# Designing a minibinder for a Streptomyces aminotransferase

The target is a DegT/DnrJ/EryC1/StrS family aminotransferase from Streptomyces.

Target sequence: MAIGEAGPGPARSGVRPKRLEDAVRDRLGRECVYVPSCRFGLFVALRHWCPPGGRVLMSPVNDDVVLFVVLAAGLRPVQAPLHPFDASIDADAVPDETWGSLSAVLTTNLYGNPDPAPGLRARCDALGIPLFEDGAHAIGSEVGGRPVGAWGDASVFSLSKHAGARTGGILALANPDRSTAVREACAALLAP

Starting binder: MKRRRIKEIFKKLKDDFKEYKDETGSMNEAVEYLYKKHPGDIKELIKIFDTNPKEVIRDIFDI

This is the structural model for those sequences.
Amino acid sequence: MAIGEAGPGPARSGVRPKRLEDAVRDRLGRECVYVPSCRFGLFVALRHWCPPGGRVLMSPVNDDVVLFVVLAAGLRPVQAPLHPFDASIDADAVPDETWGSLSAVLTTNLYGNPDPAPGLRARCDALGIPLFEDGAHAIGSEVGGRPVGAWGDASVFSLSKHAGARTGGILALANPDRSTAVREACAALLAP
Amino acid sequence: MKRRRIKEIFKKLKDDFKEYKDETGSMNEAVEYLYKKHPGDIKELIKIFDTNPKEVIRDIFDI
């Protein structure tokens, strides 16, 4: 996957890494919104989908910053049980009462060990709640015959570091009809 | 001063969360602890993100 311009700094400001964004868009077949960071994209998605005080099922082995993104969105993290052999989310070990209390599920997708998106997608569909995929460490990974990021209502990816290129993220949306509202939410948060 | 205050809140919450999670082995218990001990800081964190100037997002979201 080709990444955006690398150089000693002349084009850093205002230049997007178009090649990586295009590669993500082509791989996922989804509407992609360029965001300043993966974590910013996740914050926007959480606020867009979840009611205040909502409970978000998430892995306890996430980077602690992800937890604080959830708290900052006004939401309550809820610890997912993990399979011992690969530390992926064990959806079958989540009590029914816990499922019934959730506003969303957020996957972690550790390197080489994606969360079980097909089962999580099915559970979220049955409950009418969103599934979010944190793909920051999972570009190129697959689960259930699809790319990581192609299962959730929204997914986020971290763009690679490049000398002379802006860092950033991608927020990919299953339903392109949400694109306008999501872009407006991003713009409002970034306004001077 | 606003950026310093944000960094102080974030560091306090992260340090206490990590310590408590390491002691208990439980993210759920660590989250409950933060709400019990630092409810004002959590509310302020939420408020900062509701009213963020662009420049402070970097210190929290690692942009």
């Amino acid at each position: 996957m080709a990444i955006g311009e690398a150089g000693p700094g002349p084009a850093r400001s205002g230049v997007r890494p178009k090649r990586l964004e295009d590669a993500v868009r082509d791989r996922l077949g989804r509407e992609c919104v360029y965001v300043p960071s993966c974590r910013f994209g996740l914050f926007v998605a959480l606020r867009h989908w979840c009611p205040p005080g909502g409970r978000v099922l998430m892995s306890p082995v996430n980077d602690d910053v992800v937890l604080f993104v959830v708290l900052a969105a006004g939401l309550r993290p809820v610890q997912a049980p993990l399979h011992p052999f690969d530390a992926s989310i064990d959806a079958d070990a989540v009590p029914d009462e816990t499922w019934g209390s959730l506003s969303a599920v957020l996957t972690t997708n550790l390197y080489g060990n994606p969360d079980p998106a097909p089962g999580l997608r099915a559970r979220c569909d049955a409950l009418g709640i969103p599934l979010f995929e944190d793909g920051a460490h999972a570009i190129g990974s697959e689960v259930g015959g699809r790319p990581v990021g192609a299962w959730g209502d929204a997914s986020v990816f971290s763009l690679s570091k490049h000398a002379g290129a802006r860092t950033g993220g991608i927020l990919a949306l299953a339903n392109p009809d949400r694109s306008t509202a999501v872009r407006e939410a991003c713009a409002a948060l970034l306004a001077p | 001063m606003k950026r310093r205050r944000i960094k102080e809140i974030f560091k306090k919450l992260k340090d206490d969360f990590k310590e408590y999670k390491d002691e208990t082995g439980s993210m759920n218990e660590a989250v409950e602890y933060l709400y019990k001990k630092h409810p004002g800081d959590i509310k302020e964190l939420i408020k900062i993100f509701d009213t963020n100037p662009k420049e402070v997002i970097r210190d929290i979201f690692d942009i």

Nothing here was measured: all structures and effects on binding are computed predictions.

## The binder's tail and the target's Phe40

With Leu34 to Val and Ile63 to Met applied, predicted binding is much reduced relative to the template, the best design so far and at present the starting binder. In the template, Leu34 in helix 2 rests on the target's Phe68, and the terminal Ile63 covers its Pro36, Ser37 and Phe40. The mutant cannot be placed reliably, so neither mutation can be singled out.

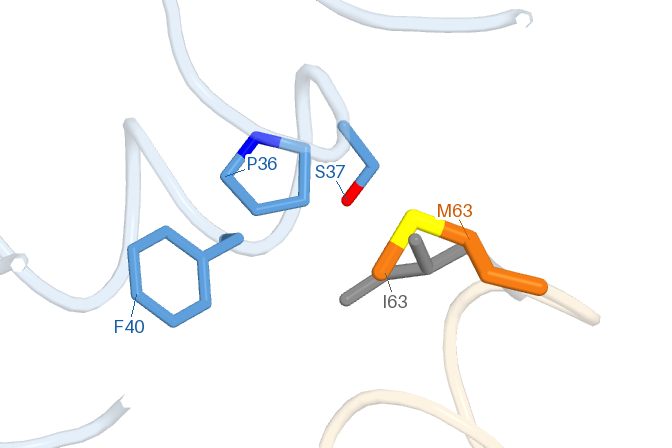
Ile63 to Met near the target's Pro36, Ser37 and Phe40, with the mutant overlaid on the template's pose, the old side chain gray, the new orange and target residues blue. Dashes in these pictures mark polar contacts in a single prediction; the text goes by what most predictions agree on, which may be fewer bonds.

For this binder, combining Asn28 to Gln, Asn52 to Ile and Phe61 to Tyr is predicted to hinder binding. Gln28 keeps the hydrogen bonds to the target's Gln79 but no longer nestles against it, and Ile52 only grazes the target's Leu189. Tyr61 in helix 3 trades the target's Val69 for Phe40, perhaps because its hydroxyl fits this largely nonpolar patch poorly.

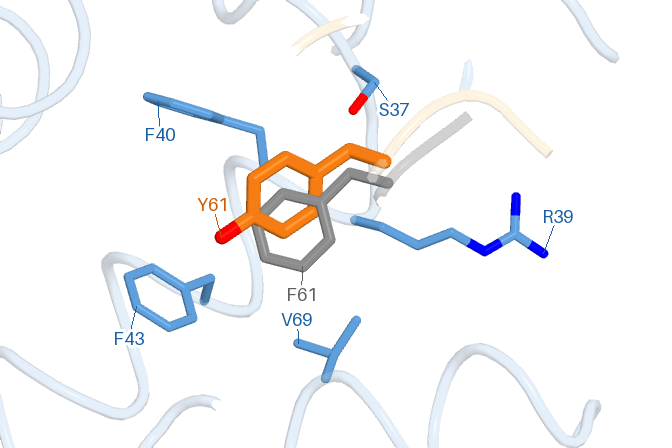
Phe61 to Tyr among the target's Arg39, Phe40, Phe43 and Val69.

The predicted effect of Lys14 to Ile, Tyr35 to Glu and Ile57 to Lys is weaker binding. Ile14 still meets the target's Phe68. Glu35 forms a salt bridge with the target's Arg76 but gives up Leu71, while Lys57 leaves the target's Phe40. The added charge pairing apparently does not repay the lost hydrophobic contact.

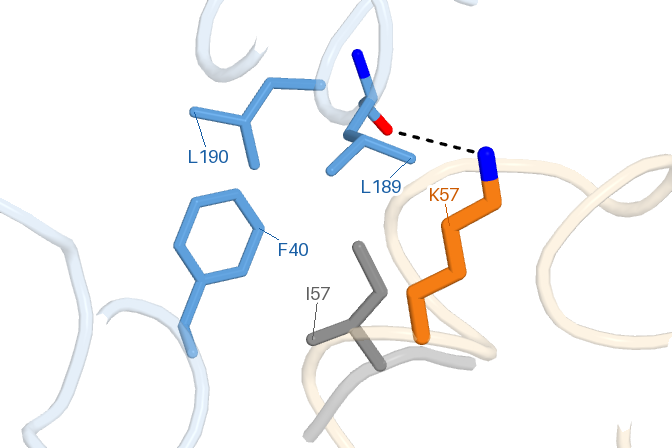
Ile57 to Lys beside the target's Phe40, Leu189 and Leu190.

## Helices 1 and 2 around the target's Leu67

With Leu13 to Tyr, Phe17 to Arg and Asp50 to Gly applied, binding is expected to be far weaker. No dependable complex emerges. In the template, Leu13 and Phe17 of helix 1 both lie against the target's Phe68, and Asp50 pairs with its Arg47. The mutant puts polar groups into a greasy cluster and removes that salt bridge; either could be costly.

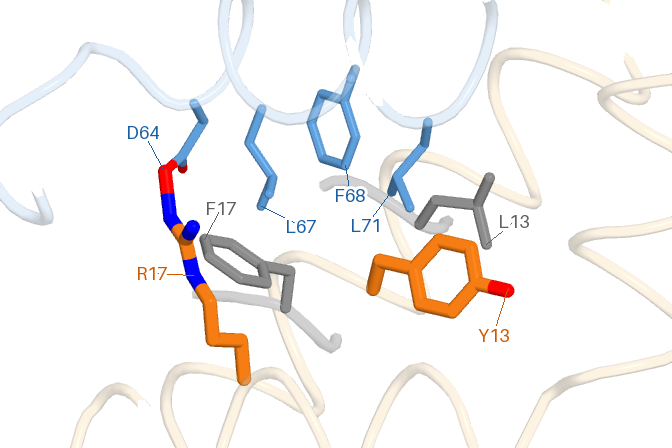
Phe17 to Arg and Leu13 to Tyr near the target's Asp64, Leu67, Phe68 and Leu71.

For this binder, Leu13 to Phe, Met27 to Tyr and Ile63 to Val together are expected to impair binding. Phe13 moves from the target's Phe68 to Leu71, and Val63 retains only its Pro36. Tyr27 loses the target's Leu67 and Val78 and the backbone hydrogen bond to Gln79. Flexible methionine may follow this surface better than a rigid ring.

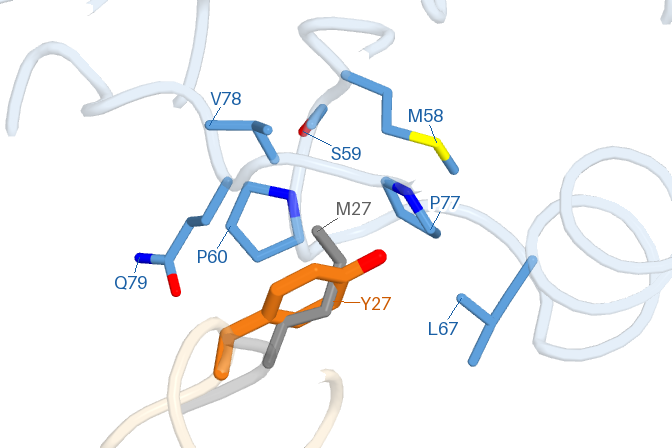
Met27 to Tyr by the target's Pro60, Leu67, Pro77, Val78 and Gln79.

## The face of helix 3

The computed effect of Leu45 to Arg, Ile60 to Val and Phe61 to Tyr is much weaker binding. The mutant finds no trustworthy position on the target. Ile60 had no steady contact, whereas Leu45 touched the target's Ala72 and Phe61 its Arg39, Phe43 and Val69. Added charge and polarity at these last two binder positions are plausible culprits.

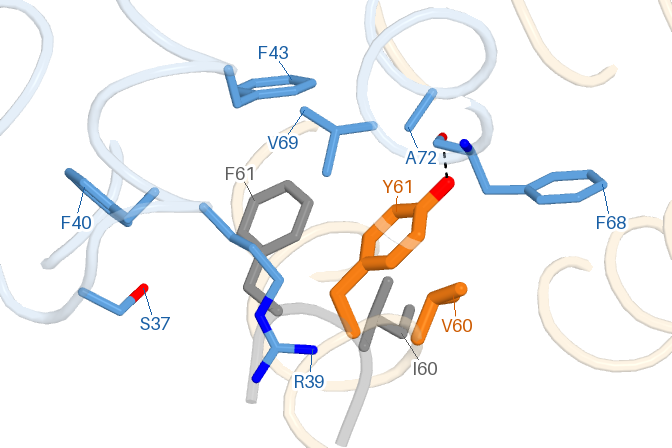
Phe61 to Tyr and Ile60 to Val near the target's Phe40, Phe43, Phe68 and Val69.

With Phe17 to Leu, Asp50 to Arg and Ile57 to Val applied, predicted binding drops sharply. Leu17 holds the target's Leu67 but lets go of Asp64 and Phe68. Arg50 cannot pair with the target's like-charged Arg47. The binder shifts, and although Val57 now reaches the target's Phe43 and Leu189, Lys21 loses its hydrogen bond to the target's Pro60.

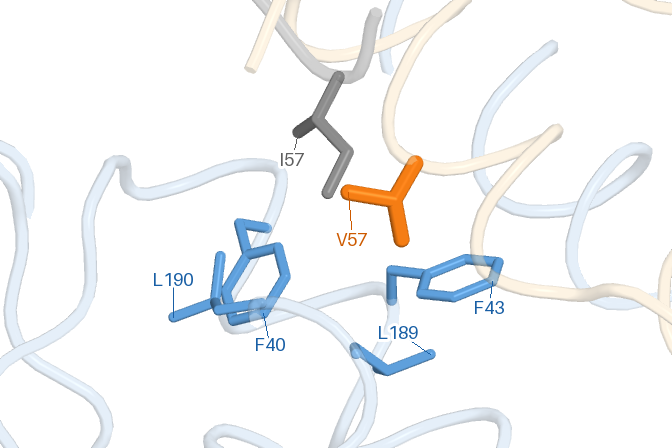
Ile57 to Val among the target's Phe40, Phe43, Leu189 and Leu190.

## The binder's Tyr35 and the target's Leu71 and Arg76

For this binder, pairing Tyr35 to Met with Ile57 to Val is predicted to hinder binding severely. Met35 stays against the target's Arg76 but loses Leu71, and Val57 still touches the target's Phe40. So modest a change in contacts does not explain so large a setback.

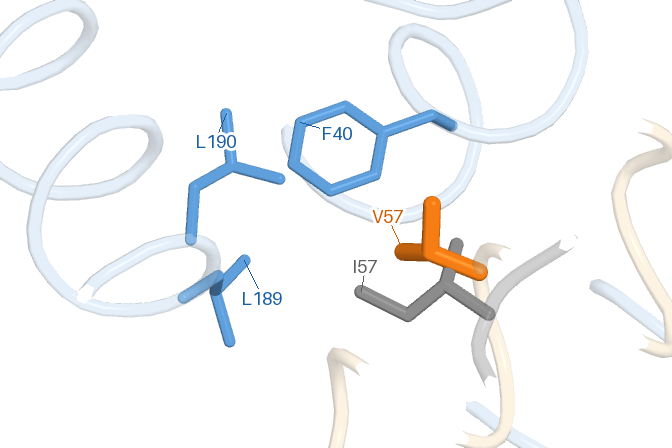
Ile57 to Val next to the target's Phe40, Leu189 and Leu190.

The expected effect of Tyr35 to Leu and Ile46 to Ala is that binding gets weaker. Ala46 keeps the target's Ala72 but no longer reaches Gly74. Leu35, like glutamate and methionine before it, meets the target's Arg76 and misses Leu71, suggesting that tyrosine's broad ring is what spans the two.

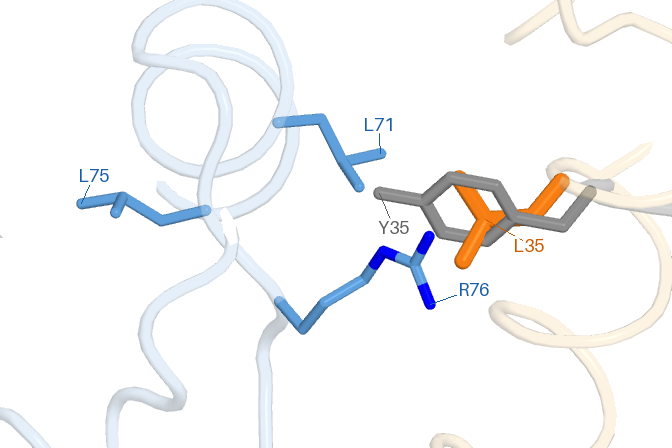
Tyr35 to Leu beside the target's Leu71, Leu75 and Arg76.

## The cluster around the target's Phe68

With Phe17 to Asn and Leu34 to Met applied, modelled binding is reduced. Asn17 donates a hydrogen bond to the target's Asp64 but abandons Leu67 and Phe68. Met34 also leaves Phe68, merely brushing the target's Leu67 and Leu71. A hydrogen bond, which must compete with water, seems a poor exchange for buried nonpolar surface.

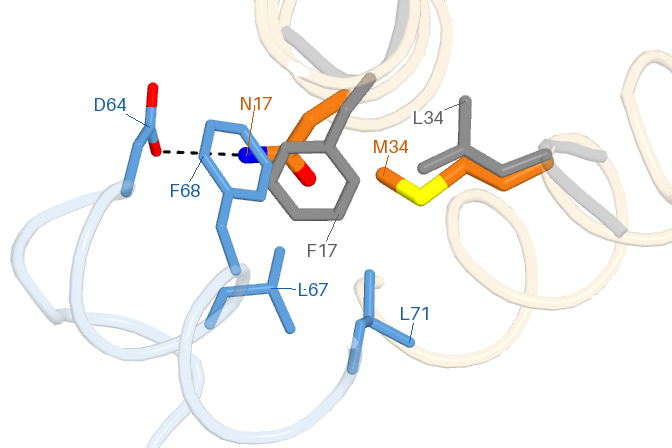
Phe17 to Asn and Leu34 to Met by the target's Asp64, Leu67, Phe68 and Leu71.

For this binder, the set of Leu13 to Phe, Lys21 to Pro and Leu34 to Phe is expected to harm binding greatly. Where the mutant sits is uncertain. Larger rings may crowd the target's Phe68, which both leucines touched. Proline can distort helix 1, and it cannot supply Lys21's hydrogen bond to the backbone of the target's Pro60.

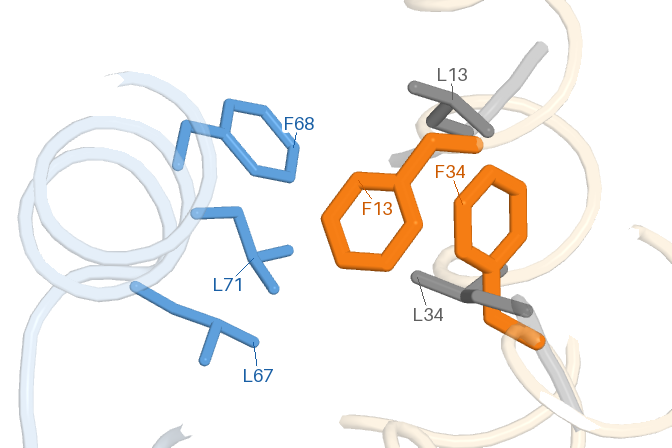
Leu13 to Phe and Leu34 to Phe near the target's Leu67, Phe68 and Leu71.

The predicted effect of Phe17 to Leu and Glu32 to Ile is far weaker binding. Again, no credible placement appears. Glu32 only skimmed the target's Arg76, while Phe17 lay across its Asp64, Leu67 and Phe68. Every mutant replacing Phe17 has fared worse, which suggests the ring matters, though it is never changed alone.

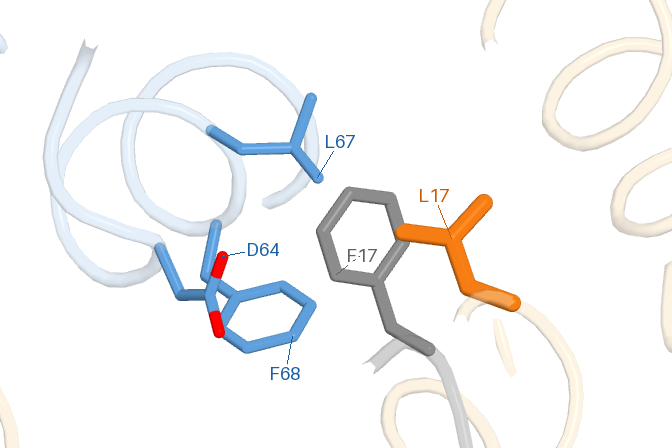
Phe17 to Leu facing the target's Asp64, Leu67 and Phe68.

## The target's Phe43, Ala72 and Gln79

With Lys14 to Ser, Asp50 to Ile and Phe61 to Leu applied, predicted binding is greatly diminished. Ser14 still touches the target's Phe68, but Ile50 forfeits the salt bridge to its Arg47. Leu61 keeps the target's Arg39 and loses Phe43 and Val69, so hydrophobicity alone appears insufficient at this position.

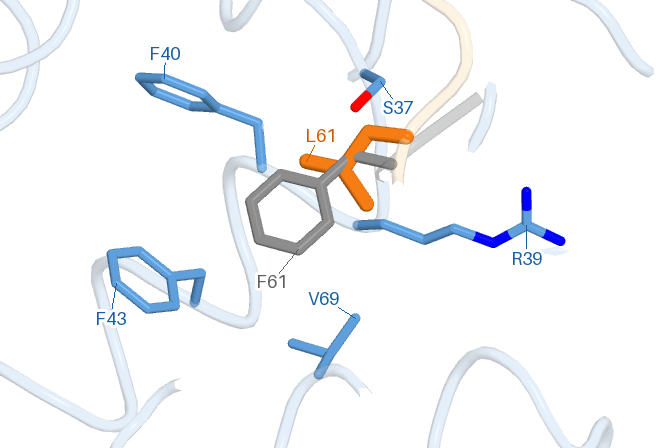
Phe61 to Leu among the target's Arg39, Phe40, Phe43 and Val69.

For this binder, Asn28 to Glu with Phe49 to Ile is predicted to help binding greatly, and this mutant becomes the template. Glu28 stays against the target's Gln79 and keeps its own backbone hydrogen bond to it, though the side-chain one disappears. Ile49 meets the target's Phe43 and Ala72, as phenylalanine did, while Leu45 slips off Ala72. The contacts do not explain the gain, and neither mutation can be credited alone.

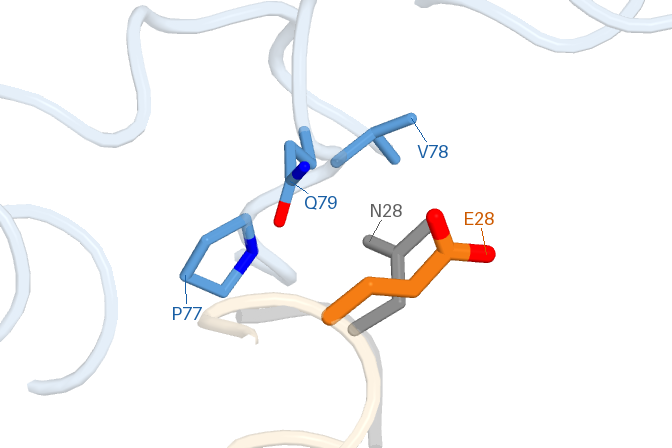
Asn28 to Glu alongside the target's Pro77, Val78 and Gln79.

The predicted effect of adding Leu45 to Tyr, Pro53 to Ala and Ile60 to Val is stronger binding, and these mutations are also kept. Tyr45 restores contact with the target's Ala72, which Phe61 now reaches too, although Leu34 leaves the target's Phe68. Ala53 has less contact with the target's Leu189 than proline had, but may suit the helix better. Val60 drops the contacts that Ile60 made with the target's Ile3 and Gly4 in the new template. It also appeared in a much poorer mutant, so its own contribution is unclear.

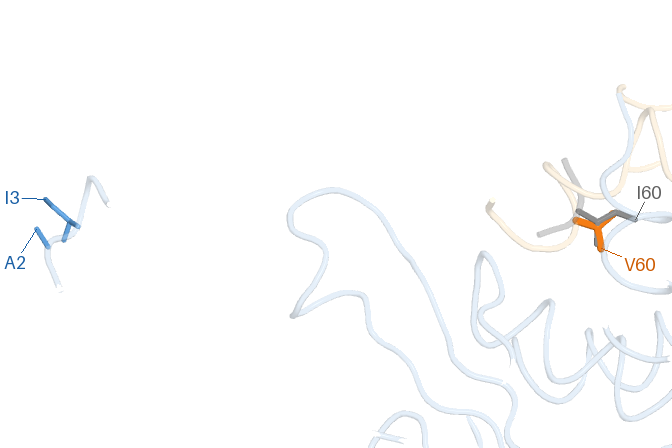
Ile60 to Val near the target's Ala2 and Ile3.

## The whole interface

The best design carries Asn28 to Glu, Leu45 to Tyr, Phe49 to Ile, Pro53 to Ala and Ile60 to Val. It is predicted to bind far better than the starting binder, with a confidently modelled interface.

Final binder: MKRRRIKEIFKKLKDDFKEYKDETGSMEEAVEYLYKKHPGDIKEYIKIIDTNAKEVIRDVFDI

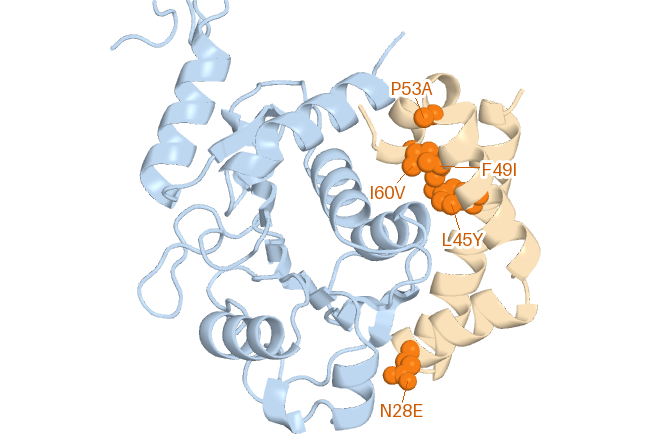
The final complex, with the target pale blue, the binder pale orange and side chains that differ from the start as orange spheres.

Because mutations always came in groups, the lessons for single positions are inferences. The predictions favor a broad nonpolar face. On the binder, Phe10, Leu13 and Phe17 surround the target's Phe68, flexible Met27 lies between its Pro60, Leu67 and Gln79, and aromatic Tyr35 spans its Leu71 and Arg76. Along helix 3 and the tail, they favor Tyr45 and branched Ile49 at the target's Ala72, Ile57 and Ile63 at its Phe40, and Phe61 across its Arg39, Phe43 and Val69.

The favored polar anchors are acidic Asp50 against the target's Arg47, basic Lys21 against its Asp64 and the Pro60 backbone, and backbone hydrogen bonds from Met27 and Glu28 to its Gln79. The predictions argue against replacing the binder's rings at 17, 35 and 61, removing the acid at 50, putting positive charge at 17, 45 or 57, or introducing proline at 21.